Designing a minibinder against a bacterial ferredoxin

The target was a bacterial ferredoxin with the sequence: MAHHTSRHGMDDQMADAIAVVNECHDTCLTTISYCLEHGGEHAKAEHIRLMLDCVDICRTAAAFMLRDSALEGRVCAVCAEVCDACAADCERFTGDERMQACAEVCRRCAESCRQMAASAA

The starting minibinder had the sequence: SEEERRRREEEAMTDDELDEQIAVGEGVAQKFIDELAERALAAKQPGSRRDKRRNRQLTRRYRRIVRGARRFVAALRRRRDRRRRRGKSVTA

Predicted starting complex, target first:
């Protein structure tokens, strides 16, 4: 049970990761609404599906980190992959500042999740 | 213009693509209707001010998504109905 007193450094890294994962989750939520209102290529099934995957995996990753789950590192690894894919997909919308902003958040989230995954390994 | 670009994309959509887009919007609406039910249950639980604020934020965001998805579906259904009427252009 010494882990209670030795977790402060991990708590800071984890708190930062949770914050950026929640930011990514929230950004993807509002971006889905934007994409549906925009229509056309923004509302294509593959794009929306990937956005939904990003919302779901970010929520799951935050929940696992909040509970200090034994599998949080593996969940974060998946979250990083999904966030990178989502970012690449959003980057295809050149000239759309909203989509570029979403991609930037997803890239930051993916990097933070990779750091969490590496720390758990 | 953005409106012209959107119109060209929508006009180029096949019937199968139109139906797929409608199904996407319906799925989004249903997913977040279910999430709203979970937020309503969570609202009945004790929680910190932070937890209550977060729940209200999520509820507001989910409602916006459901409205957006419903408008999206309604617009595409009207387009599908117009296509079907043109195929049935018989006037008594």
């Amino acid at each position: 049970m010494a882990h209670h007193t030795s977790r402060h450094g991990m708590d800071d890294q984890m708190a930062d990761a949770i914050a950026v994962v929640n930011e990514c989750h929230d950004t993807c939520l509002t971006t889905i609404s934007y994409c549906l209102e925009h229509g056309g290529e923004h509302a294509k099934a593959e794009h929306i599906r990937l956005m939904l995957d990003c919302v779901d995996i970010c929520r799951t990753a935050a929940a696992f980190m909040l509970r200090d789950s034994a599998l949080e590192g593996r969940v974060c690894a998946v979250c990083a992959e999904v966030c990178d894919a989502c970012a690449a997909d959003c980057e295809r919308f050149t000239g759309d500042e909203r989509m570029q902003a979403c991609a930037e958040v997803c890239r930051r989230c993916a990097e933070s999740c990779r750091q969490m995954a590496a720390s758990a390994a | 213009s953005e409106e012209e670009r959107r119109r060209r994309e929508e006009e180029a959509m096949t019937d199968d693509e139109l139906d797929e887009q409608i199904a996407v919007g319906e799925g989004v609406a249903q997913k977040f209707i279910d999430e709203l039910a979970e937020r309503a249950l969570a609202a009945k639980q004790p929680g910190s001010r932070r937890d209550k604020r977060r729940n209200r934020q999520l509820t507001r965001r989910y409602r916006r998504i459901v409205r957006g998805a419903r408008r999206f579906v309604a617009a595409l259904r009207r387009r599908r109905d117009r296509r079907r009427r043109r195929g049935k252009s018989v006037t008594a």

All structures and binding outcomes described here were predicted by computation, and none was measured.

Round 1 tested Glu35→Ile in the binder's second helix, where the glutamate formed a salt bridge with target Arg59. Predicted binding was about the same, so the starting design remained the incumbent, the best design so far and the base for the next mutation. Isoleucine only grazed Arg59. The salt bridge was apparently worth little, as often happens when water competes for both charges.

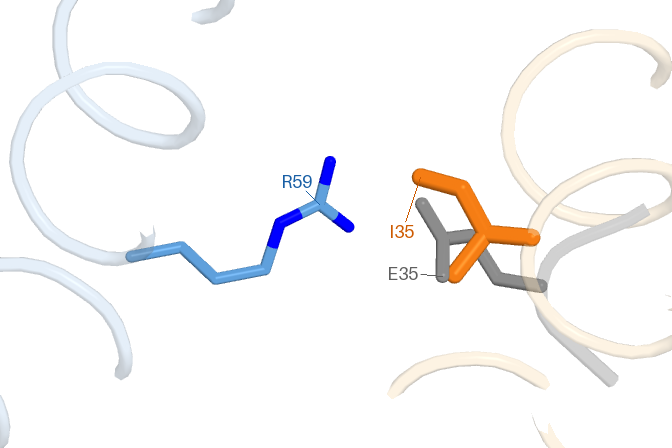
Glu35→Ile beside target Arg59, with the old side chain in gray, the new one in orange and the target in blue. Dashes in these pictures mark polar contacts in a single prediction; a bond that most other predictions lack is treated as absent in the text.

Round 2 made Val28→Glu, also in the second helix, replacing a valine that rested against target Leu36. Predicted binding was far weaker, and the mutation was dropped. The variant could not be placed reliably on the target, so its contacts were unknown. A likely reason was the cost of stripping water from a carboxylate next to a nonpolar surface.

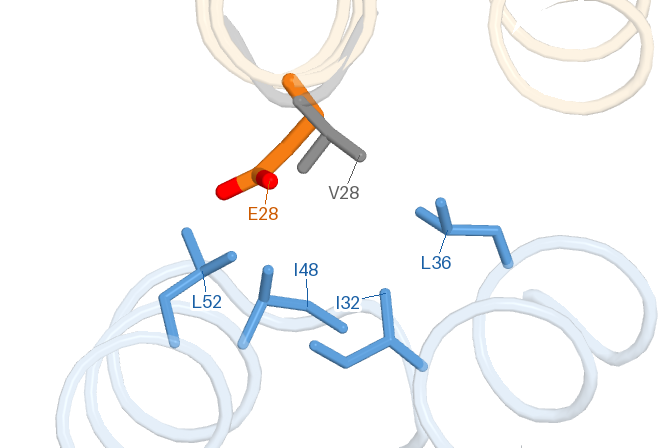
Val28→Glu, with the variant laid onto the earlier design's pose, among target Ile32, Leu36, Ile48 and Leu52.

In round 3, Ala69→Ile enlarged a third-helix residue that just reached target Leu36. The mutation was predicted to be damaging and was not kept. Isoleucine did pack against Leu36, but the binder shifted. Although new contacts formed, including binder Val28 with target Ile32, the binder's Phe32, Tyr62 and Phe72 came away from target Leu52, Leu29 and Leu36, respectively. The larger side chain may have acted as a wedge.

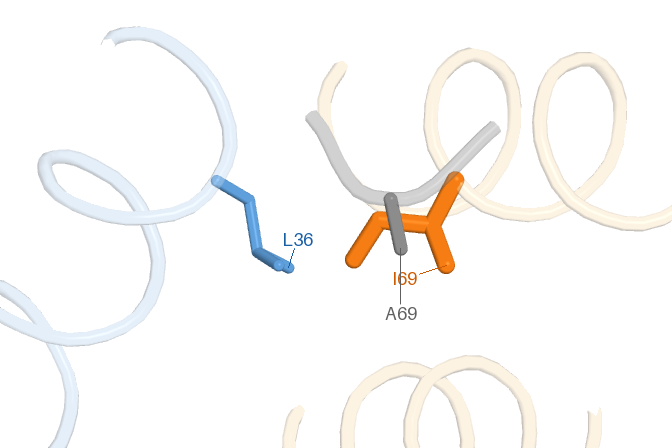
Ala69→Ile beside target Leu36.

Round 4 combined Glu2→Arg/Arg86→Thr, in the first and third helices, where neither original residue had lasting contact with the target. Predicted binding was stronger, and the double mutant became the incumbent. Arg2 lay against target His38, while Thr86 stayed out of the interface. Binder Gln21 also gained packing with target Lys44 and a hydrogen bond to the backbone of target Ala45. The new contact made position 2 the more plausible source of the gain, but neither mutation was tested alone.

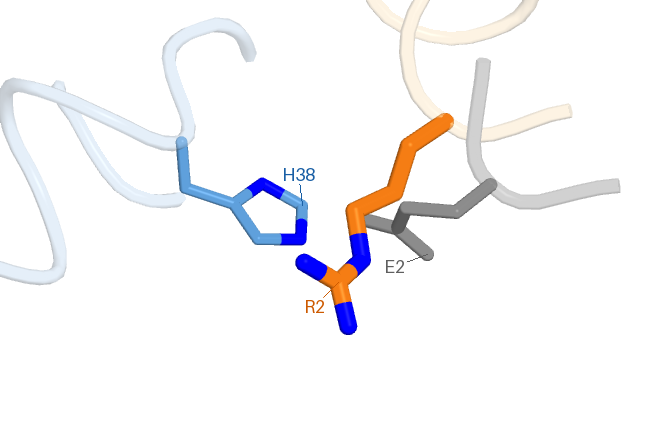
Glu2→Arg beside target His38.

Round 5 introduced Glu20→Met in the second helix. In the incumbent, this glutamate touched target Ala45 and paired with target Arg49. The variant was set aside because predicted binding was weaker. Methionine preserved the Ala45 contact but could not form the salt bridge, which suggested that this charge pair mattered more than the one at binder position 35.

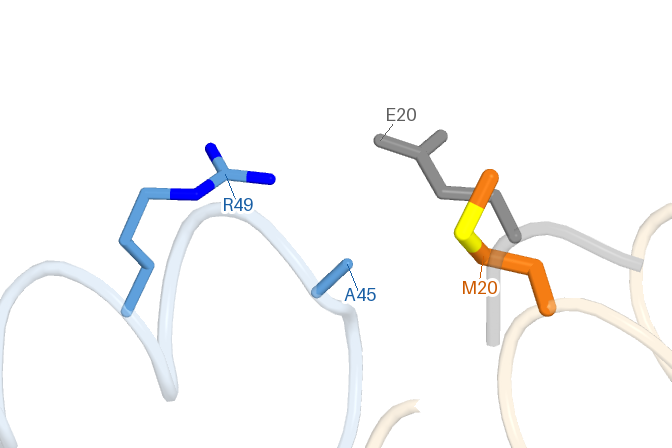
Glu20→Met with target Ala45 and Arg49.

Round 6 made Arg54→His in the third helix, where the arginine formed a salt bridge with target Asp26. This was predicted to be damaging, and the arginine stayed. Histidine made no persistent contact with the target. Being shorter and mostly uncharged at neutral pH, it probably offered neither the reach nor the charge to engage Asp26.

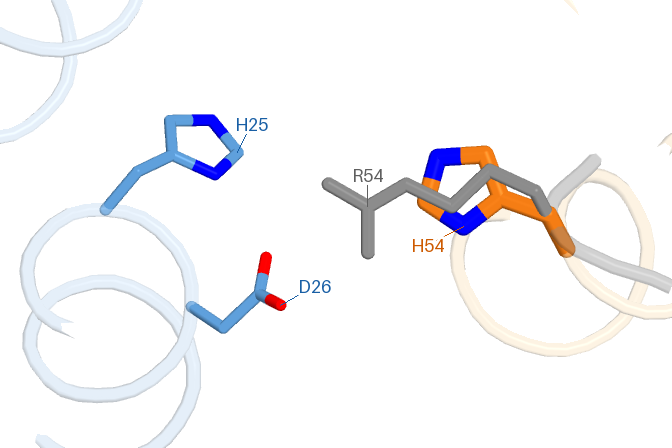
Arg54→His near target His25 and Asp26.

Round 7 paired Glu9→Tyr/Val28→Asn. Glu9, in the first helix, lay on target Gly40 and hydrogen-bonded to the backbone of target Glu41, close to that residue's negative charge. Val28 lightly touched target Leu36, Ile48 and Leu52. Predicted binding was weaker, and neither mutation was retained.

Tyr9 packed against Gly40 and Glu41 without the hydrogen bond, and Asn28 met Leu52. Other contacts were traded: binder Phe32, for example, left target Leu29 and gained target Ile32. Either the missing hydrogen bond or a polar amide on a hydrophobic patch could have been responsible, and the pairing did not separate them.

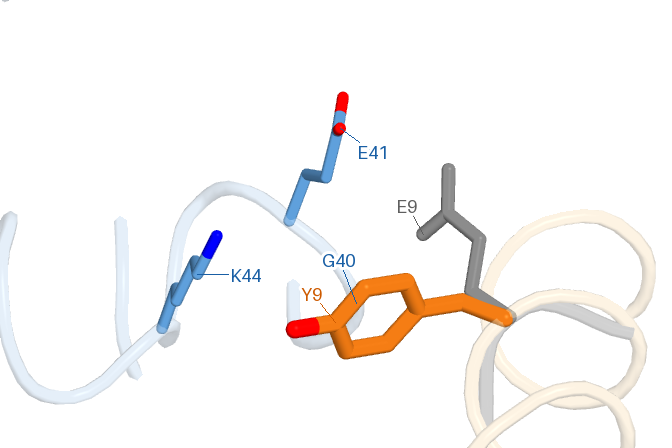
Glu9→Tyr with target Gly40, Glu41 and Lys44.

Round 8 returned to the glutamate that paired with target Arg59, with Glu35→Ala. The mutation was predicted to be tolerated, with no real gain, and the incumbent stood. Alanine had no regular contact with the target. Since both a bulky and a small nonpolar residue could stand in for Glu35, its salt bridge appeared dispensable.

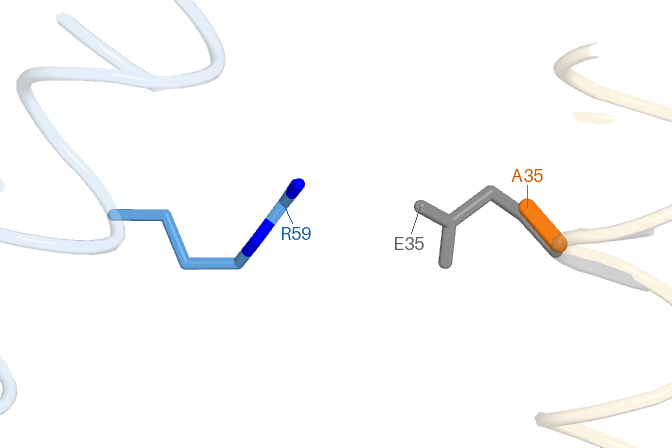
Glu35→Ala beside target Arg59.

In round 9, Phe32→Ile replaced a second-helix ring that spanned target Leu29 and Leu52. Predicted binding became much weaker, so the phenylalanine was kept. Isoleucine reached only Leu29, and the binder moved. Its first helix gained hydrogen bonds to the target backbone, but its Arg54 and Arg61 lost their salt bridges to target Asp26, as did its Arg64 to target Glu37. The broad ring probably helped seat the binder so that those charges lined up.

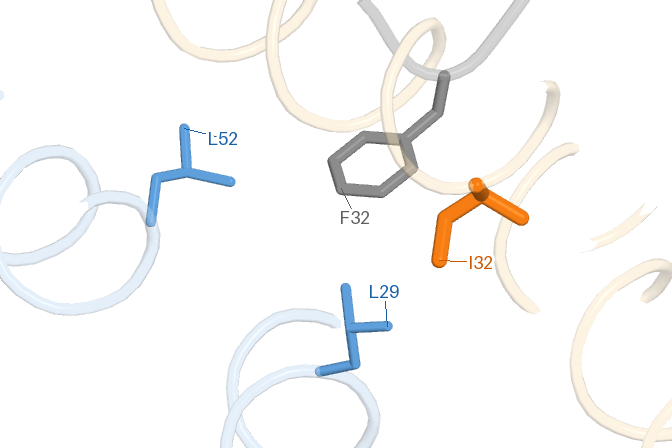
Binder Phe32→Ile with target Leu29 and Leu52.

Round 10 tested Lys31→Gln in the second helix. The lysine lay against target Leu52 and formed a salt bridge with target Asp56, although it also sat near the positive target Arg59. The change was predicted to be damaging and was discarded. Glutamine only brushed Leu52 and Asp56, and binder Phe72 lost its packing with target Leu36. Lysine's hydrocarbon stem and charged tip seemingly contributed more than any repulsion from Arg59 took away.

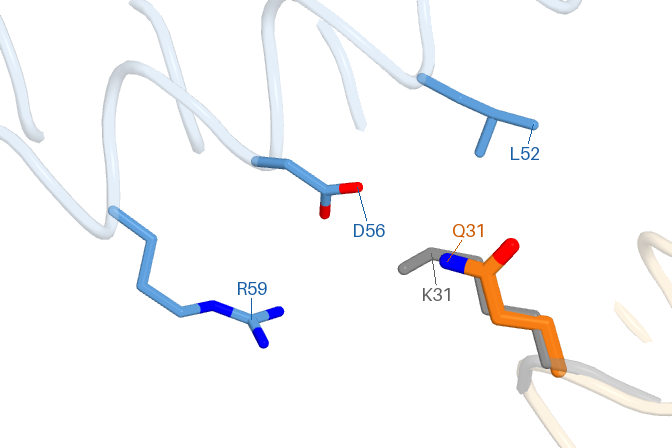
Lys31→Gln with target Leu52, Asp56 and Arg59.

Round 11 made Met13→Phe in the loop between the first two helices, where methionine had no consistent partner on the target. The mutation was predicted to be advantageous and was carried forward in a new incumbent. The ring settled against Gly40 and Lys44, both loop residues of the target. Binder Glu10 gained packing and a backbone hydrogen bond at Gly40, and binder Glu17 paired with Lys44, although binder Phe72 left target Leu36. Glycine leaves the backbone accessible to a flat ring, and that fit may have steadied the neighboring polar contacts.

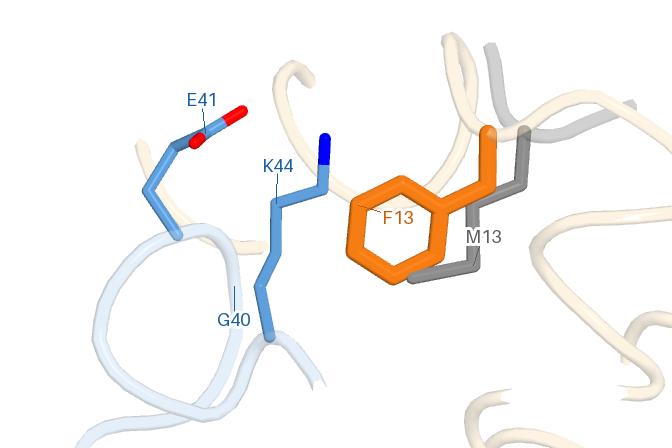
Met13→Phe with target Gly40, Glu41 and Lys44.

Round 12 tried Arg2→Val at the first-helix residue that rested on target His38. Predicted binding was essentially unchanged, and the incumbent kept its arginine. Valine also packed against His38, so whatever this position contributed did not seem to require a positive charge or a long side chain.

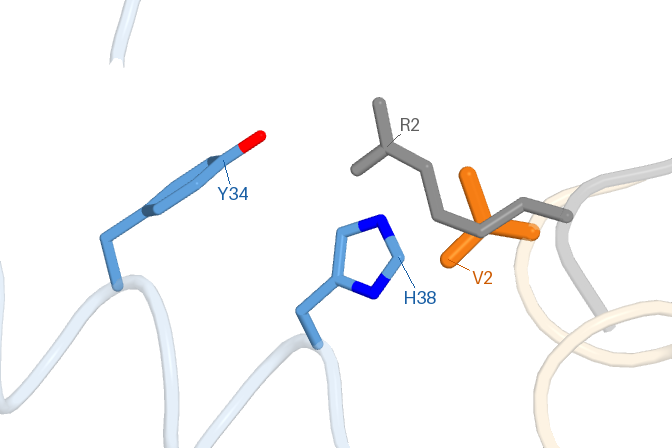
Arg2→Val near target Tyr34 and His38.

Round 13 combined Glu35→Gln/Ala69→Asn, altering the salt-bridge partner of target Arg59 and the alanine at the edge of target Leu36. The pair was predicted to be severely damaging and was rejected. In a shifted pose, Gln35 lay against target Leu29 and Asn69 had no stable contact. The binder's first helix lost interactions with target His38, Gly39 and Glu41. Earlier tolerance at position 35 and sensitivity at position 69 pointed toward Asn69, larger and more polar than alanine, but its effect was not isolated.

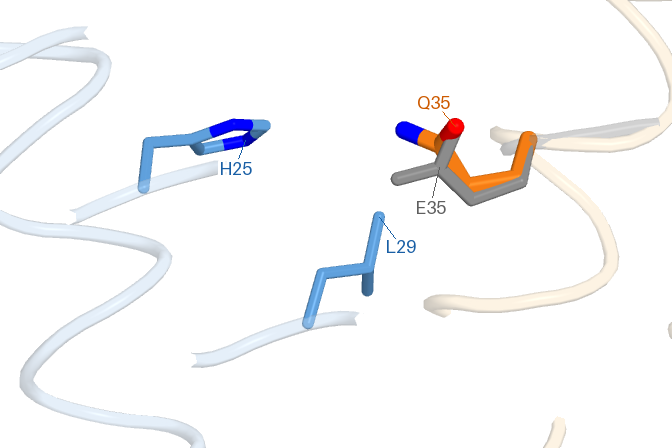
Glu35→Gln, with the old binder laid onto the new pose, near target His25 and Leu29.

Round 14 shortened a second-helix side chain with Gln21→Asn. The glutamine packed against target Lys44 and Ala45 and hydrogen-bonded to the Ala45 backbone. Predicted binding was stronger, making this variant the incumbent. Asparagine made the same interactions, so the contacts did not explain the gain. Possibly the shorter amide gave up less freedom of movement in forming them.

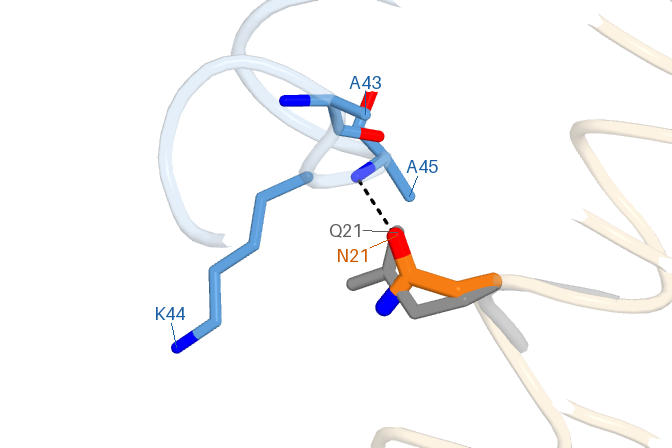
Gln21→Asn with target Ala43, Lys44 and Ala45.

Round 15 introduced Val24→Phe/Lys31→Arg in the second helix. Val24 touched target Ala45, while Lys31 engaged target Leu52 and Asp56. Together they were predicted to be tolerated but no better, and neither was adopted. Phe24 extended from Ala45 to target Ile48 and Arg49. Arg31 kept the Asp56 salt bridge, but lost Leu52 and sat near the like charge of target Arg59. Binder Glu20 and Asn21 both lost packing with Ala45, and Glu20 also lost its bridge to Arg49. Gains and losses may have cancelled.

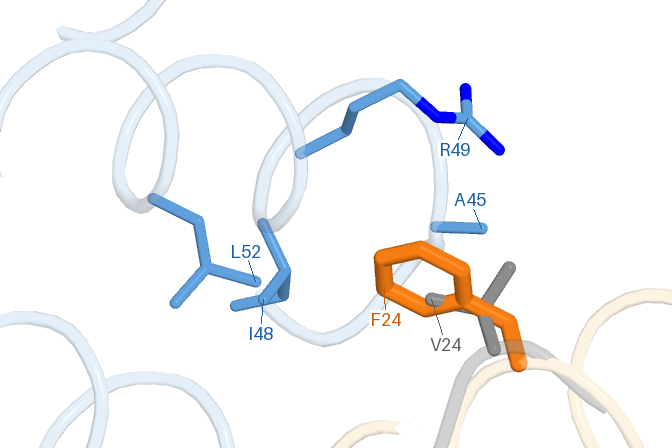
Val24→Phe among target Ala45, Ile48, Arg49 and Leu52.

In round 16, Ile65→Lys replaced a third-helix residue nestled against target Leu29, Ile32 and Ser33. Predicted binding was far weaker, and the incumbent was unchanged. Lysine retained only Ser33. The binder shifted, gaining some second-helix contacts while its Arg6 and Glu9 came away from target Gly39 and Glu41. A flexible, charged side chain was probably a poor substitute for isoleucine on this nonpolar surface.

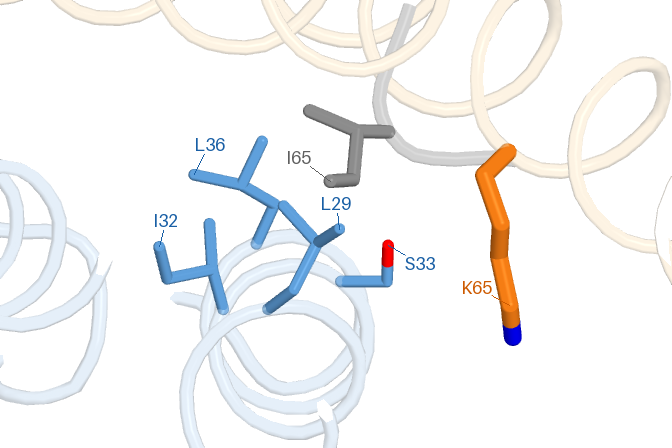
Ile65→Lys with target Leu29, Ile32, Ser33 and Leu36.

Round 17 tested Asn21→Leu, at the residue that lay against target Lys44 and Ala45 and hydrogen-bonded to the Ala45 backbone. The mutation was predicted to be highly damaging, and asparagine was retained. No dependable binding arrangement emerged. Leucine is close to asparagine in size, but its side chain cannot form hydrogen bonds, so the backbone bond that both amides had made was likely important.

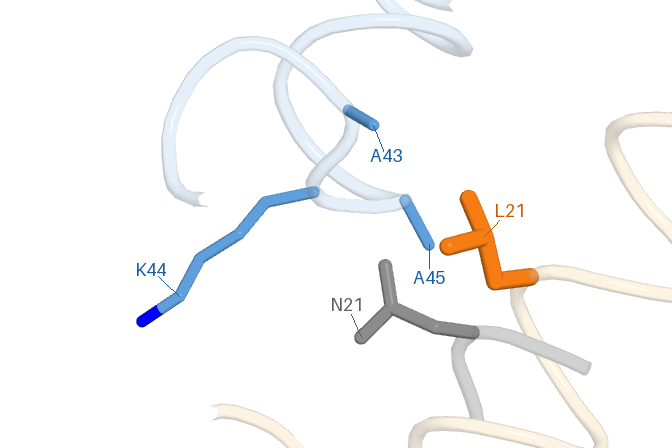
Asn21→Leu with target Ala43, Lys44 and Ala45.

The best design overall was the incumbent from round 14, carrying Glu2→Arg/Met13→Phe/Gln21→Asn/Arg86→Thr. Its predicted binding was far stronger than that of the starting design, and its interface was modelled with confidence.

Its sequence was: SREERRRREEEAFTDDELDENIAVGEGVAQKFIDELAERALAAKQPGSRRDKRRNRQLTRRYRRIVRGARRFVAALRRRRDRRRRTGKSVTA

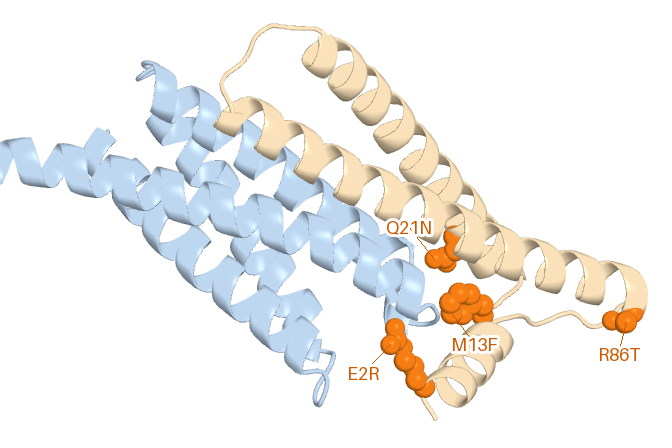
The whole final complex, with the target in pale blue, the binder in pale orange and side chains that differ from the start as orange spheres.

Against this target, the predictions favored nonpolar side chains over the helical surface formed by its Leu29, Ile32, Leu36 and Leu52. On the binder, that meant an aromatic ring at position 32, isoleucine at 65, and compact valine and alanine at 28 and 69. Around target Gly40 to Ala45, they favored phenylalanine at binder position 13 and a hydrogen-bonding amide at 21, with asparagine ahead of glutamine. They also favored keeping particular charge pairs: binder Glu20 with target Arg49, binder Lys31 with target Asp56, and binder Arg54 with target Asp26.

Binder position 35 was predicted to tolerate alanine or isoleucine, and position 2 served about equally with arginine or valine. The changes to avoid, according to the predictions, were a charge at 28 or 65, more bulk at 69, loss of the ring at 32, a nonpolar side chain at 21, and removal of the charges at 20, 31 or 54.